# Editing a minibinder against the sarcosine oxidase gamma subunit

Our target was the sarcosine oxidase gamma subunit from Alphaproteobacteria.

Target sequence: MSDPVSALGGGSFDGFASIREVGPLGMITLRAKPEVKGLAAAVKAAVGTGLPAVRRIEVQGTKAAAWMSPDEYLLILPLAEVGKALALLDKGLKGNHYLAVDVSDARAVFRIEGAKADQVLAKLCPVDLAAMAPGEVRRTRAAQVAVAFWREGAGYSLVSFRSVAGYVMGLLTHSAQPGSELDAG

Starting binder: MTKQEKVFAEMSEEERKNFKKKIKRLKEEGRKDVFYTLEEDLGDPEVTPKEFAGFMKNRLTLFD

Backbone model:
Amino acid sequence: MSDPVSALGGGSFDGFASIREVGPLGMITLRAKPEVKGLAAAVKAAVGTGLPAVRRIEVQGTKAAAWMSPDEYLLILPLAEVGKALALLDKGLKGNHYLAVDVSDARAVFRIEGAKADQVLAKLCPVDLAAMAPGEVRRTRAAQVAVAFWREGAGYSLVSFRSVAGYVMGLLTHSAQPGSELDAG
Amino acid sequence: MTKQEKVFAEMSEEERKNFKKKIKRLKEEGRKDVFYTLEEDLGDPEVTPKEFAGFMKNRLTLFD
Repeated sequence: MSDPVSALGGGSFDGFASIREVGPLGMITLRAKPEVKGLAAAVKAAVGTGLPAVRRIEVQGTKAAAWMSPDEYLLILPLAEVGKALALLDKGLKGNHYLAVDVSDARAVFRIEGAKADQVLAKLCPVDLAAMAPGEVRRTRAAQVAVAFWREGAGYSLVSFRSVAGYVMGLLTHSAQPGSELDAG
Repeated sequence: MTKQEKVFAEMSEEERKNFKKKIKRLKEEGRKDVFYTLEEDLGDPEVTPKEFAGFMKNRLTLFD
């Protein structure tokens, strides 16, 4: 394949909220202990953000660094810039115990937008969405599969493994069906 | 109190009644997949009783 393709090729659905698969995006899994010397500087060089605190995402323009779990981060950036970002991470972290892996083809990313976007996730994820702070990341499950999501503007971005992207799109679409709003009565 | 007891304490009497009715119907329809995911979510230490009580109601709206 000569051109990169997101998991679903950019599928979308317009229900009581808008569901879109976004991408292709560049994504890097970075594993390192937070006390590794130069970690924050390497992340800054690679994606322009600080190192996120536990359960936080840091955003700079089209680039981001999200905390995923202890010693694990997801870096998000334009796909064309992944090679350079990996080189900058290596330069900054060479000699330390770390792992940086291009996972652009292993993840799927979705946008959930609209005034009722929270109701879509409220049916799928055991998270008190009203209590979520700006910049908070929740690593959880949507029905049977692992996801992570965070607020982005008035909506949400959600990431899953590529292998379950069809399942996740089906969940989001089913949850967003017109007439199934939680406040409809 | 157990976590399950704390969850029911977050619910109104009407909500508990509606939950029991929906669960009985789903059992009669053989929907084990719903119970397994709910049990996994209930067992998750990152999910508080208040969060689970609210989620449980919302989740079940997907199964008429």

Every structure and binding outcome here was predicted by a computational model, not measured.

## N58Q

Let's begin on binder helix 4, where Asn58 rested against the target's Ala122, Lys123 and Leu182. The model's binding call for N58Q was a large loss relative to the parent, our best design so far. The mutant could not be placed reliably and was dropped. Glutamine keeps the amide but adds a carbon, so length may have been the trouble.

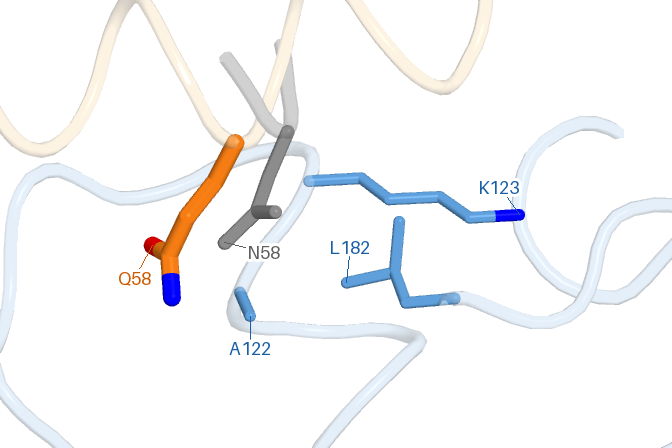
N58Q, with the old side chain in gray, the new one in orange, and target residues Ala122, Lys123 and Leu182 in blue. Here and below, any dashes link polar atoms that lie close in one sampled model; the text counts only contacts that most of the models share.

## E46W

In a binder loop, Glu46 formed a salt bridge with the target's Arg55. For predicted binding, E46W was harmful, and the parent stayed. No dependable complex emerged, but a bulky, neutral ring presumably could not replace the charge pairing.

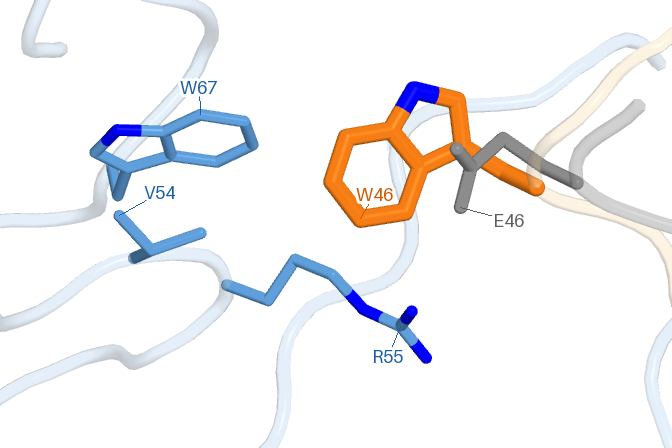
E46W beside the target's Val54, Arg55 and Trp67.

## E40L

Over on binder helix 3, Glu40 only grazed the target's Arg141. Given E40L, the model expected improved binding, and this mutant became the parent.

Leu40 now packed against Arg141. Elsewhere, binder Thr37 picked up target Ala143, while binder Glu51 let go of target Val127. Why put leucine beside a positive charge? Arginine also has a hydrocarbon stem, and covering it may have been worth more than a glutamate that made no salt bridge.

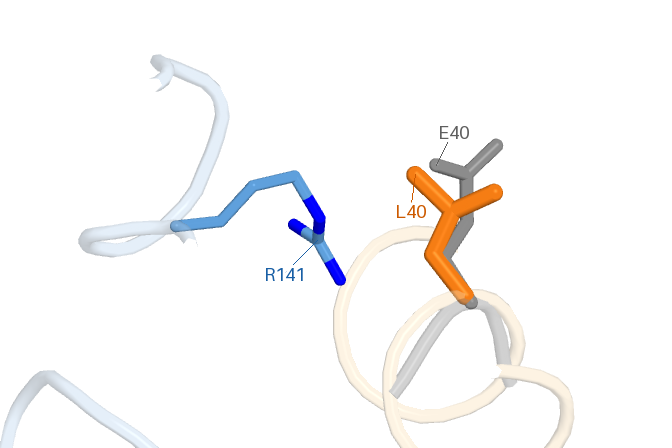
E40L with the target's Arg141.

## N58M

Back on helix 4, this edit put methionine in place of Asn58, the neighbor of target Ala122, Lys123 and Leu182. Checked in silico, N58M looked like a major downgrade and was set aside. There was no trustworthy pose to inspect. As with glutamine, a longer side chain may not have fitted.

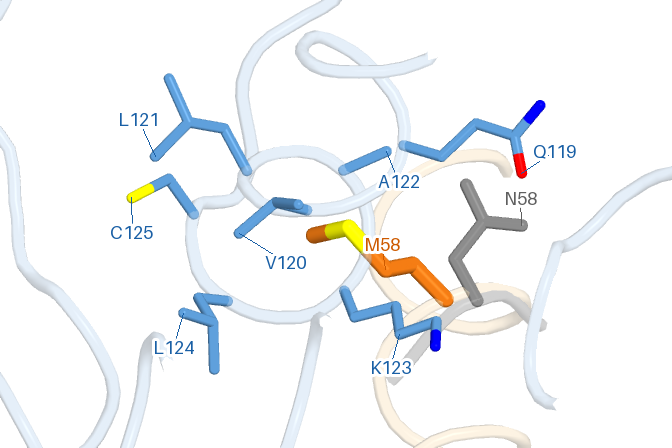
N58M laid onto the parent's pose, along the target stretch from Gln119 to Cys125.

## R59A

Next door, binder Arg59 lightly brushed the target's Lys123, Leu124 and Ala143. The computed call for R59A was a large loss in binding, so the parent stood. The model found no convincing arrangement. Such faint contacts hardly explained the drop, though cutting back to a methyl group may have removed bulk that supported the interface.

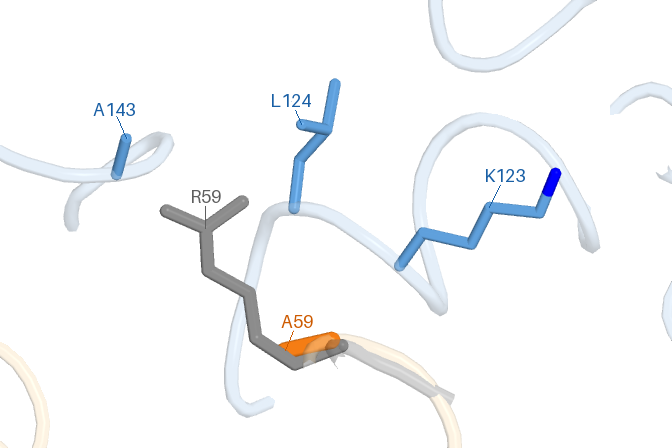
R59A near the target's Lys123, Leu124 and Ala143.

## R59Y

The same Arg59, at the fringe of those target residues, was then changed to tyrosine. For modelled binding, R59Y was highly beneficial, and it joined E40L in the parent.

Tyr59 itself only skimmed target Lys123 and Ala143. The new contacts arose around the target's Gln144: binder Asp33 made a backbone hydrogen bond to it, Tyr36 packed against it, and Thr37 traded packing for a hydrogen bond. My inference is that the ring helped indirectly, by changing how helix 3 sat.

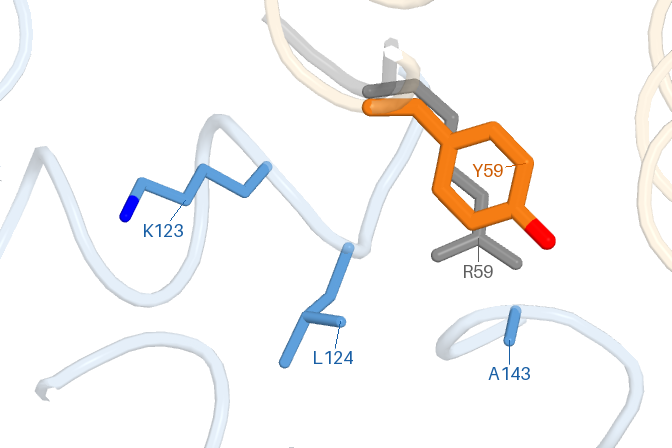
R59Y with target residues Lys123, Leu124 and Ala143.

## F55Y

Now consider Phe55 on binder helix 4, which lay across the target's Lys123, Leu124, Cys125 and Pro126. Given F55Y, the model expected sharply diminished binding, and phenylalanine stayed. The mutant had no reliable placement. Tyrosine adds only a hydroxyl, but that group may have lacked either room or a hydrogen-bonding partner.

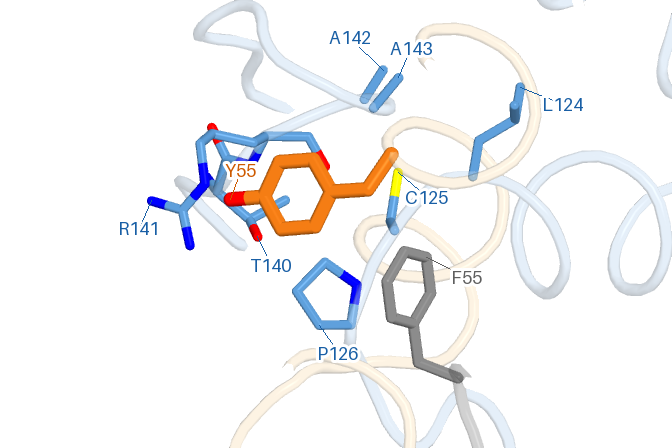
F55Y superimposed on the parent's pose, with target Leu124 to Pro126 and Thr140 to Ala143.

## F55M

Here methionine replaced the Phe55 ring that covered target Lys123 through Pro126. In silico, F55M looked like a steep downgrade and was not kept. The bound arrangement was uncertain. Methionine is hydrophobic too, so I suspect the flat, rigid shape of phenylalanine mattered.

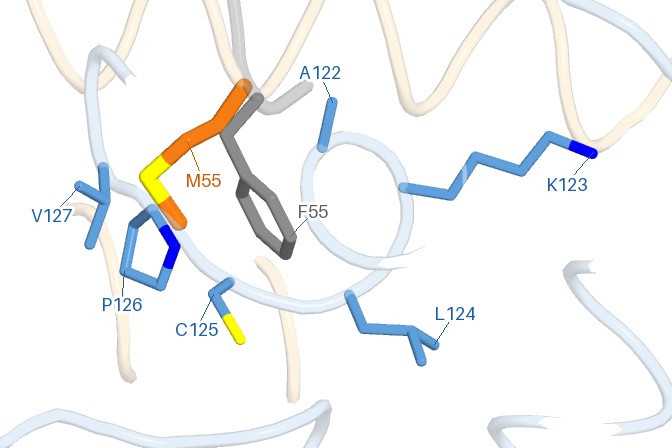
F55M laid onto the parent's pose beside target Ala122 to Val127.

## Y59L

The parent's Tyr59 made only glancing contact with target Lys123 and Ala143. The model's call for Y59L was a heavy loss in binding, and tyrosine remained. Without a credible complex, contacts could not tell us why. Perhaps leucine, like alanine, lacked the reach or broad face to support the surrounding interface.

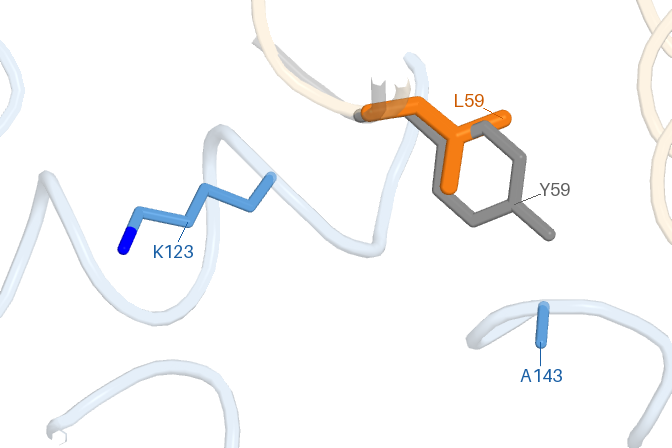
Y59L near the target's Lys123 and Ala143.

## T37W

On binder helix 3, Thr37 touched target Ala143 and hydrogen-bonded to Gln144. For predicted binding, T37W was very harmful, leaving the parent unchanged. The model could not settle on a pose. Tryptophan removed the small hydroxyl-bearing side chain and probably crowded the target loop.

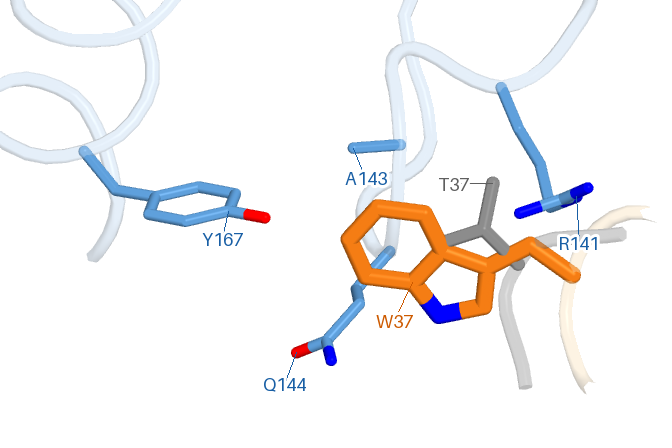
T37W among the target's Arg141, Ala143, Gln144 and Tyr167.

## F55L

This mutant offered leucine where binder Phe55 met target Lys123 through Pro126. With F55L, binding was expected to be greatly diminished, and the edit was dropped. No well-supported complex came back. A shorter, branched side chain likely could not cover the same surface as the ring.

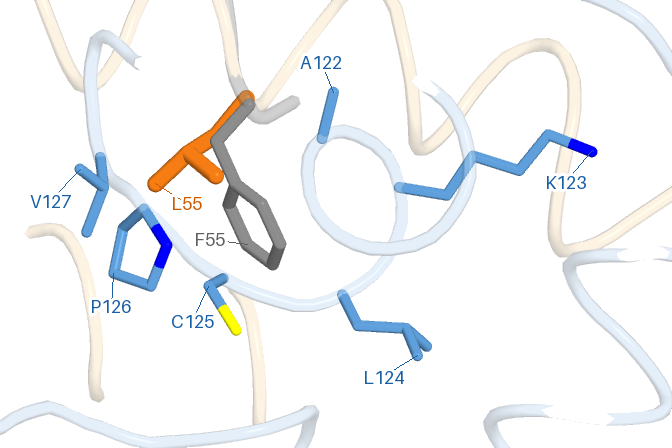
F55L overlaid on the parent's pose, with target Ala122 to Val127.

## L62F

Near the end of binder helix 4, Leu62 nestled against target Lys123, His174 and Ser175, with a backbone hydrogen bond to His174. Checked computationally, L62F looked like a major downgrade, so leucine stayed.

Phe62 kept those neighbors and added target Leu124, but the hydrogen bond disappeared. The larger ring may have pushed the backbone out of position.

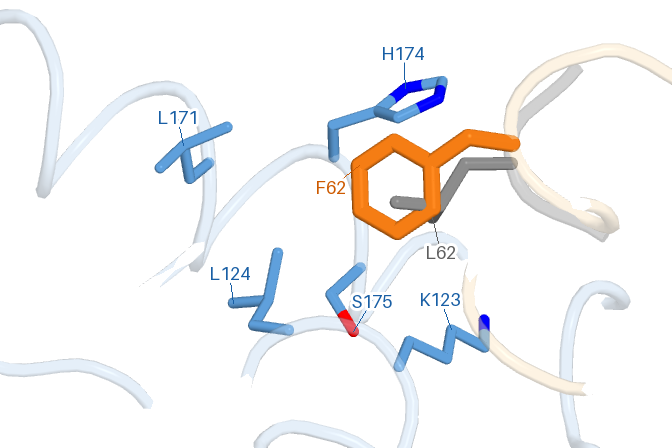
L62F with the target's Lys123, Leu124, Leu171, His174 and Ser175.

## D41N

Asp41, on binder helix 3, leaned on target Pro126 and formed a salt bridge with Arg141. The computed binding call for D41N was a gain, and it was carried forward with E40L and R59Y.

Asn41 exchanged those contacts for a hydrogen bond to the backbone of target Ala143. Binder Asn58 gained one to the backbone of target Ala122, while binder Glu51 lost its packing and hydrogen bond with target Asp128. Unlike charged aspartate, asparagine's side chain can donate a hydrogen bond, which plausibly suited this loop better.

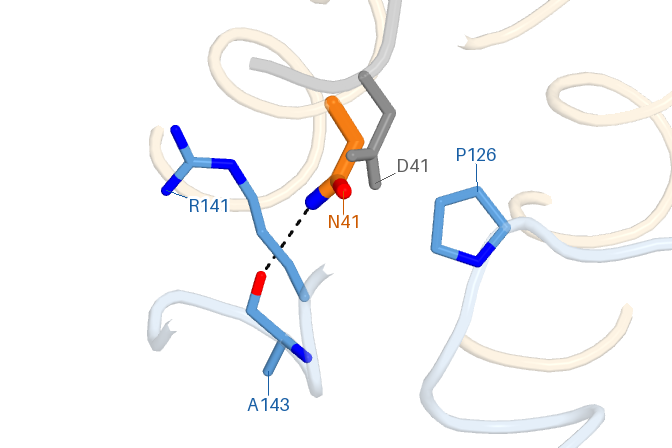
D41N beside the target's Pro126, Arg141 and Ala143.

## V47M

In the binder loop between helices 3 and 4, Val47 sat against target Pro126. For modelled binding, V47M was strongly harmful, and valine was retained. Met47 still touched Pro126, so the contacts left this unexplained. Compact, branched valine may have held the loop steadier.

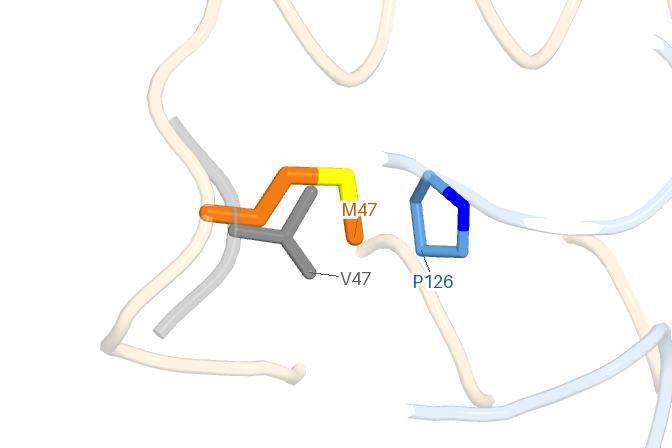
V47M with the target's Pro126.

## F55M with Asn41 present

F55M came up again, now in the parent carrying D41N, where Phe55 still spanned target Lys123 through Pro126. Given this edit, the model expected diminished binding, and the parent held.

This time we had a pose to read. Met55 kept target Cys125 and Pro126 but lost Lys123 and Leu124. Binder Glu51 gained contact with target Pro126, and binder Leu40 came away from target Arg141. That supported the idea that the ring was needed to span the patch.

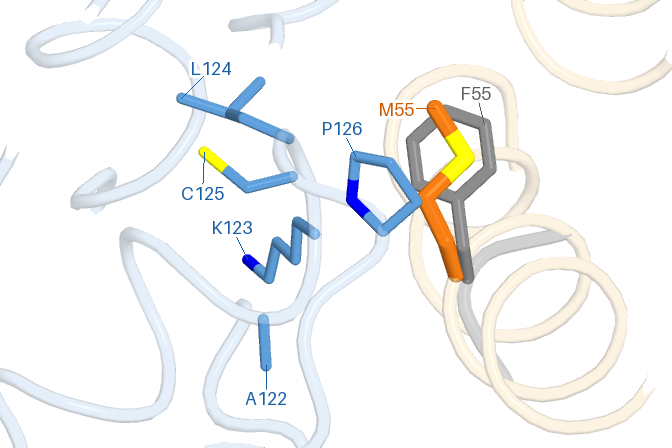
F55M alongside target Ala122 to Pro126.

## L62W

Tryptophan replaced binder Leu62, which contacted target Lys123, His174 and Ser175 and made the backbone hydrogen bond to His174. Checked in silico, L62W looked like a downgrade and was not kept.

Trp62 additionally reached target Leu124 and Leu171, and binder Asn41 touched target Pro126. As with phenylalanine, though, the hydrogen bond was gone, and the extra packing apparently did not make up for it.

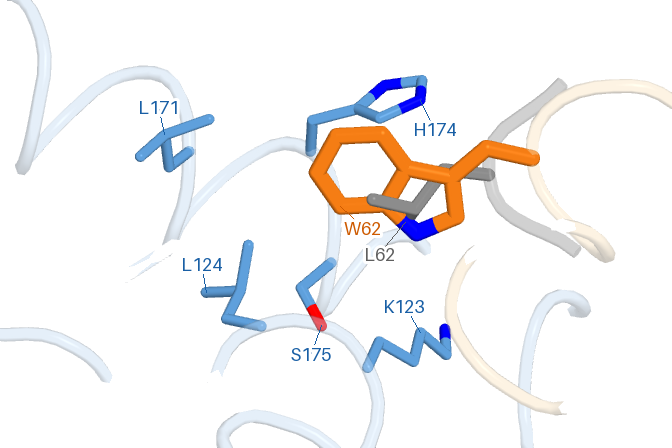
L62W among the target's Lys123, Leu124, Leu171, His174 and Ser175.

## E40L, R59Y and D41N together

The best design overall carried E40L, R59Y and D41N. Its predicted binding was far better than that of the start, and its interface was modelled with confidence.

Final binder: MTKQEKVFAEMSEEERKNFKKKIKRLKEEGRKDVFYTLELNLGDPEVTPKEFAGFMKNYLTLFD

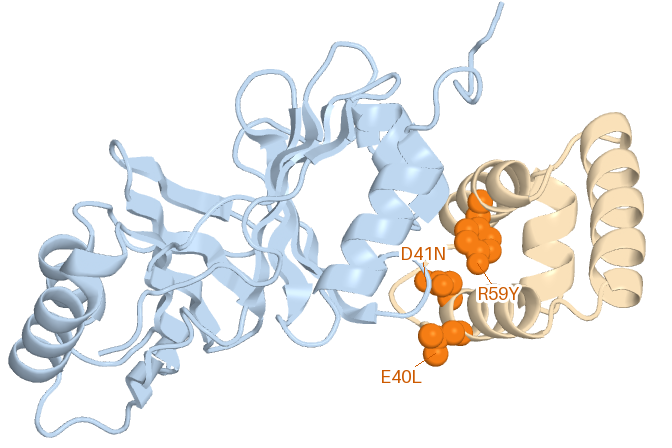
The whole final complex, with the target in pale blue, the binder in pale orange, and the side chains changed by E40L, D41N and R59Y as orange spheres.

So what did this target want from a binder? On helix 4, the predictions favored a plain aromatic ring, Phe55, across target Lys123 through Pro126, and a short amide, Asn58, beside target Ala122. They preferred tyrosine at 59 despite its light contact, and leucine at 62, with its backbone hydrogen bond to target His174.

On helix 3, they favored hydrophobic Leu40 against target Arg141, neutral Asn41 bonding to the backbone of target Ala143, and small, polar Thr37 joining Asp33 and Tyr36 around target Gln144. Compact Val47 on target Pro126 and acidic Glu51 paired with target Arg138 completed the interface.

The predictions argued against longer or bulkier side chains at binder positions 37, 47, 58 and 62, tryptophan for Glu46, alanine or leucine at 59, and every replacement tried for Phe55. If you take one thing home, let it be that the model favored a close fit, and touching more of the target was no guarantee of one.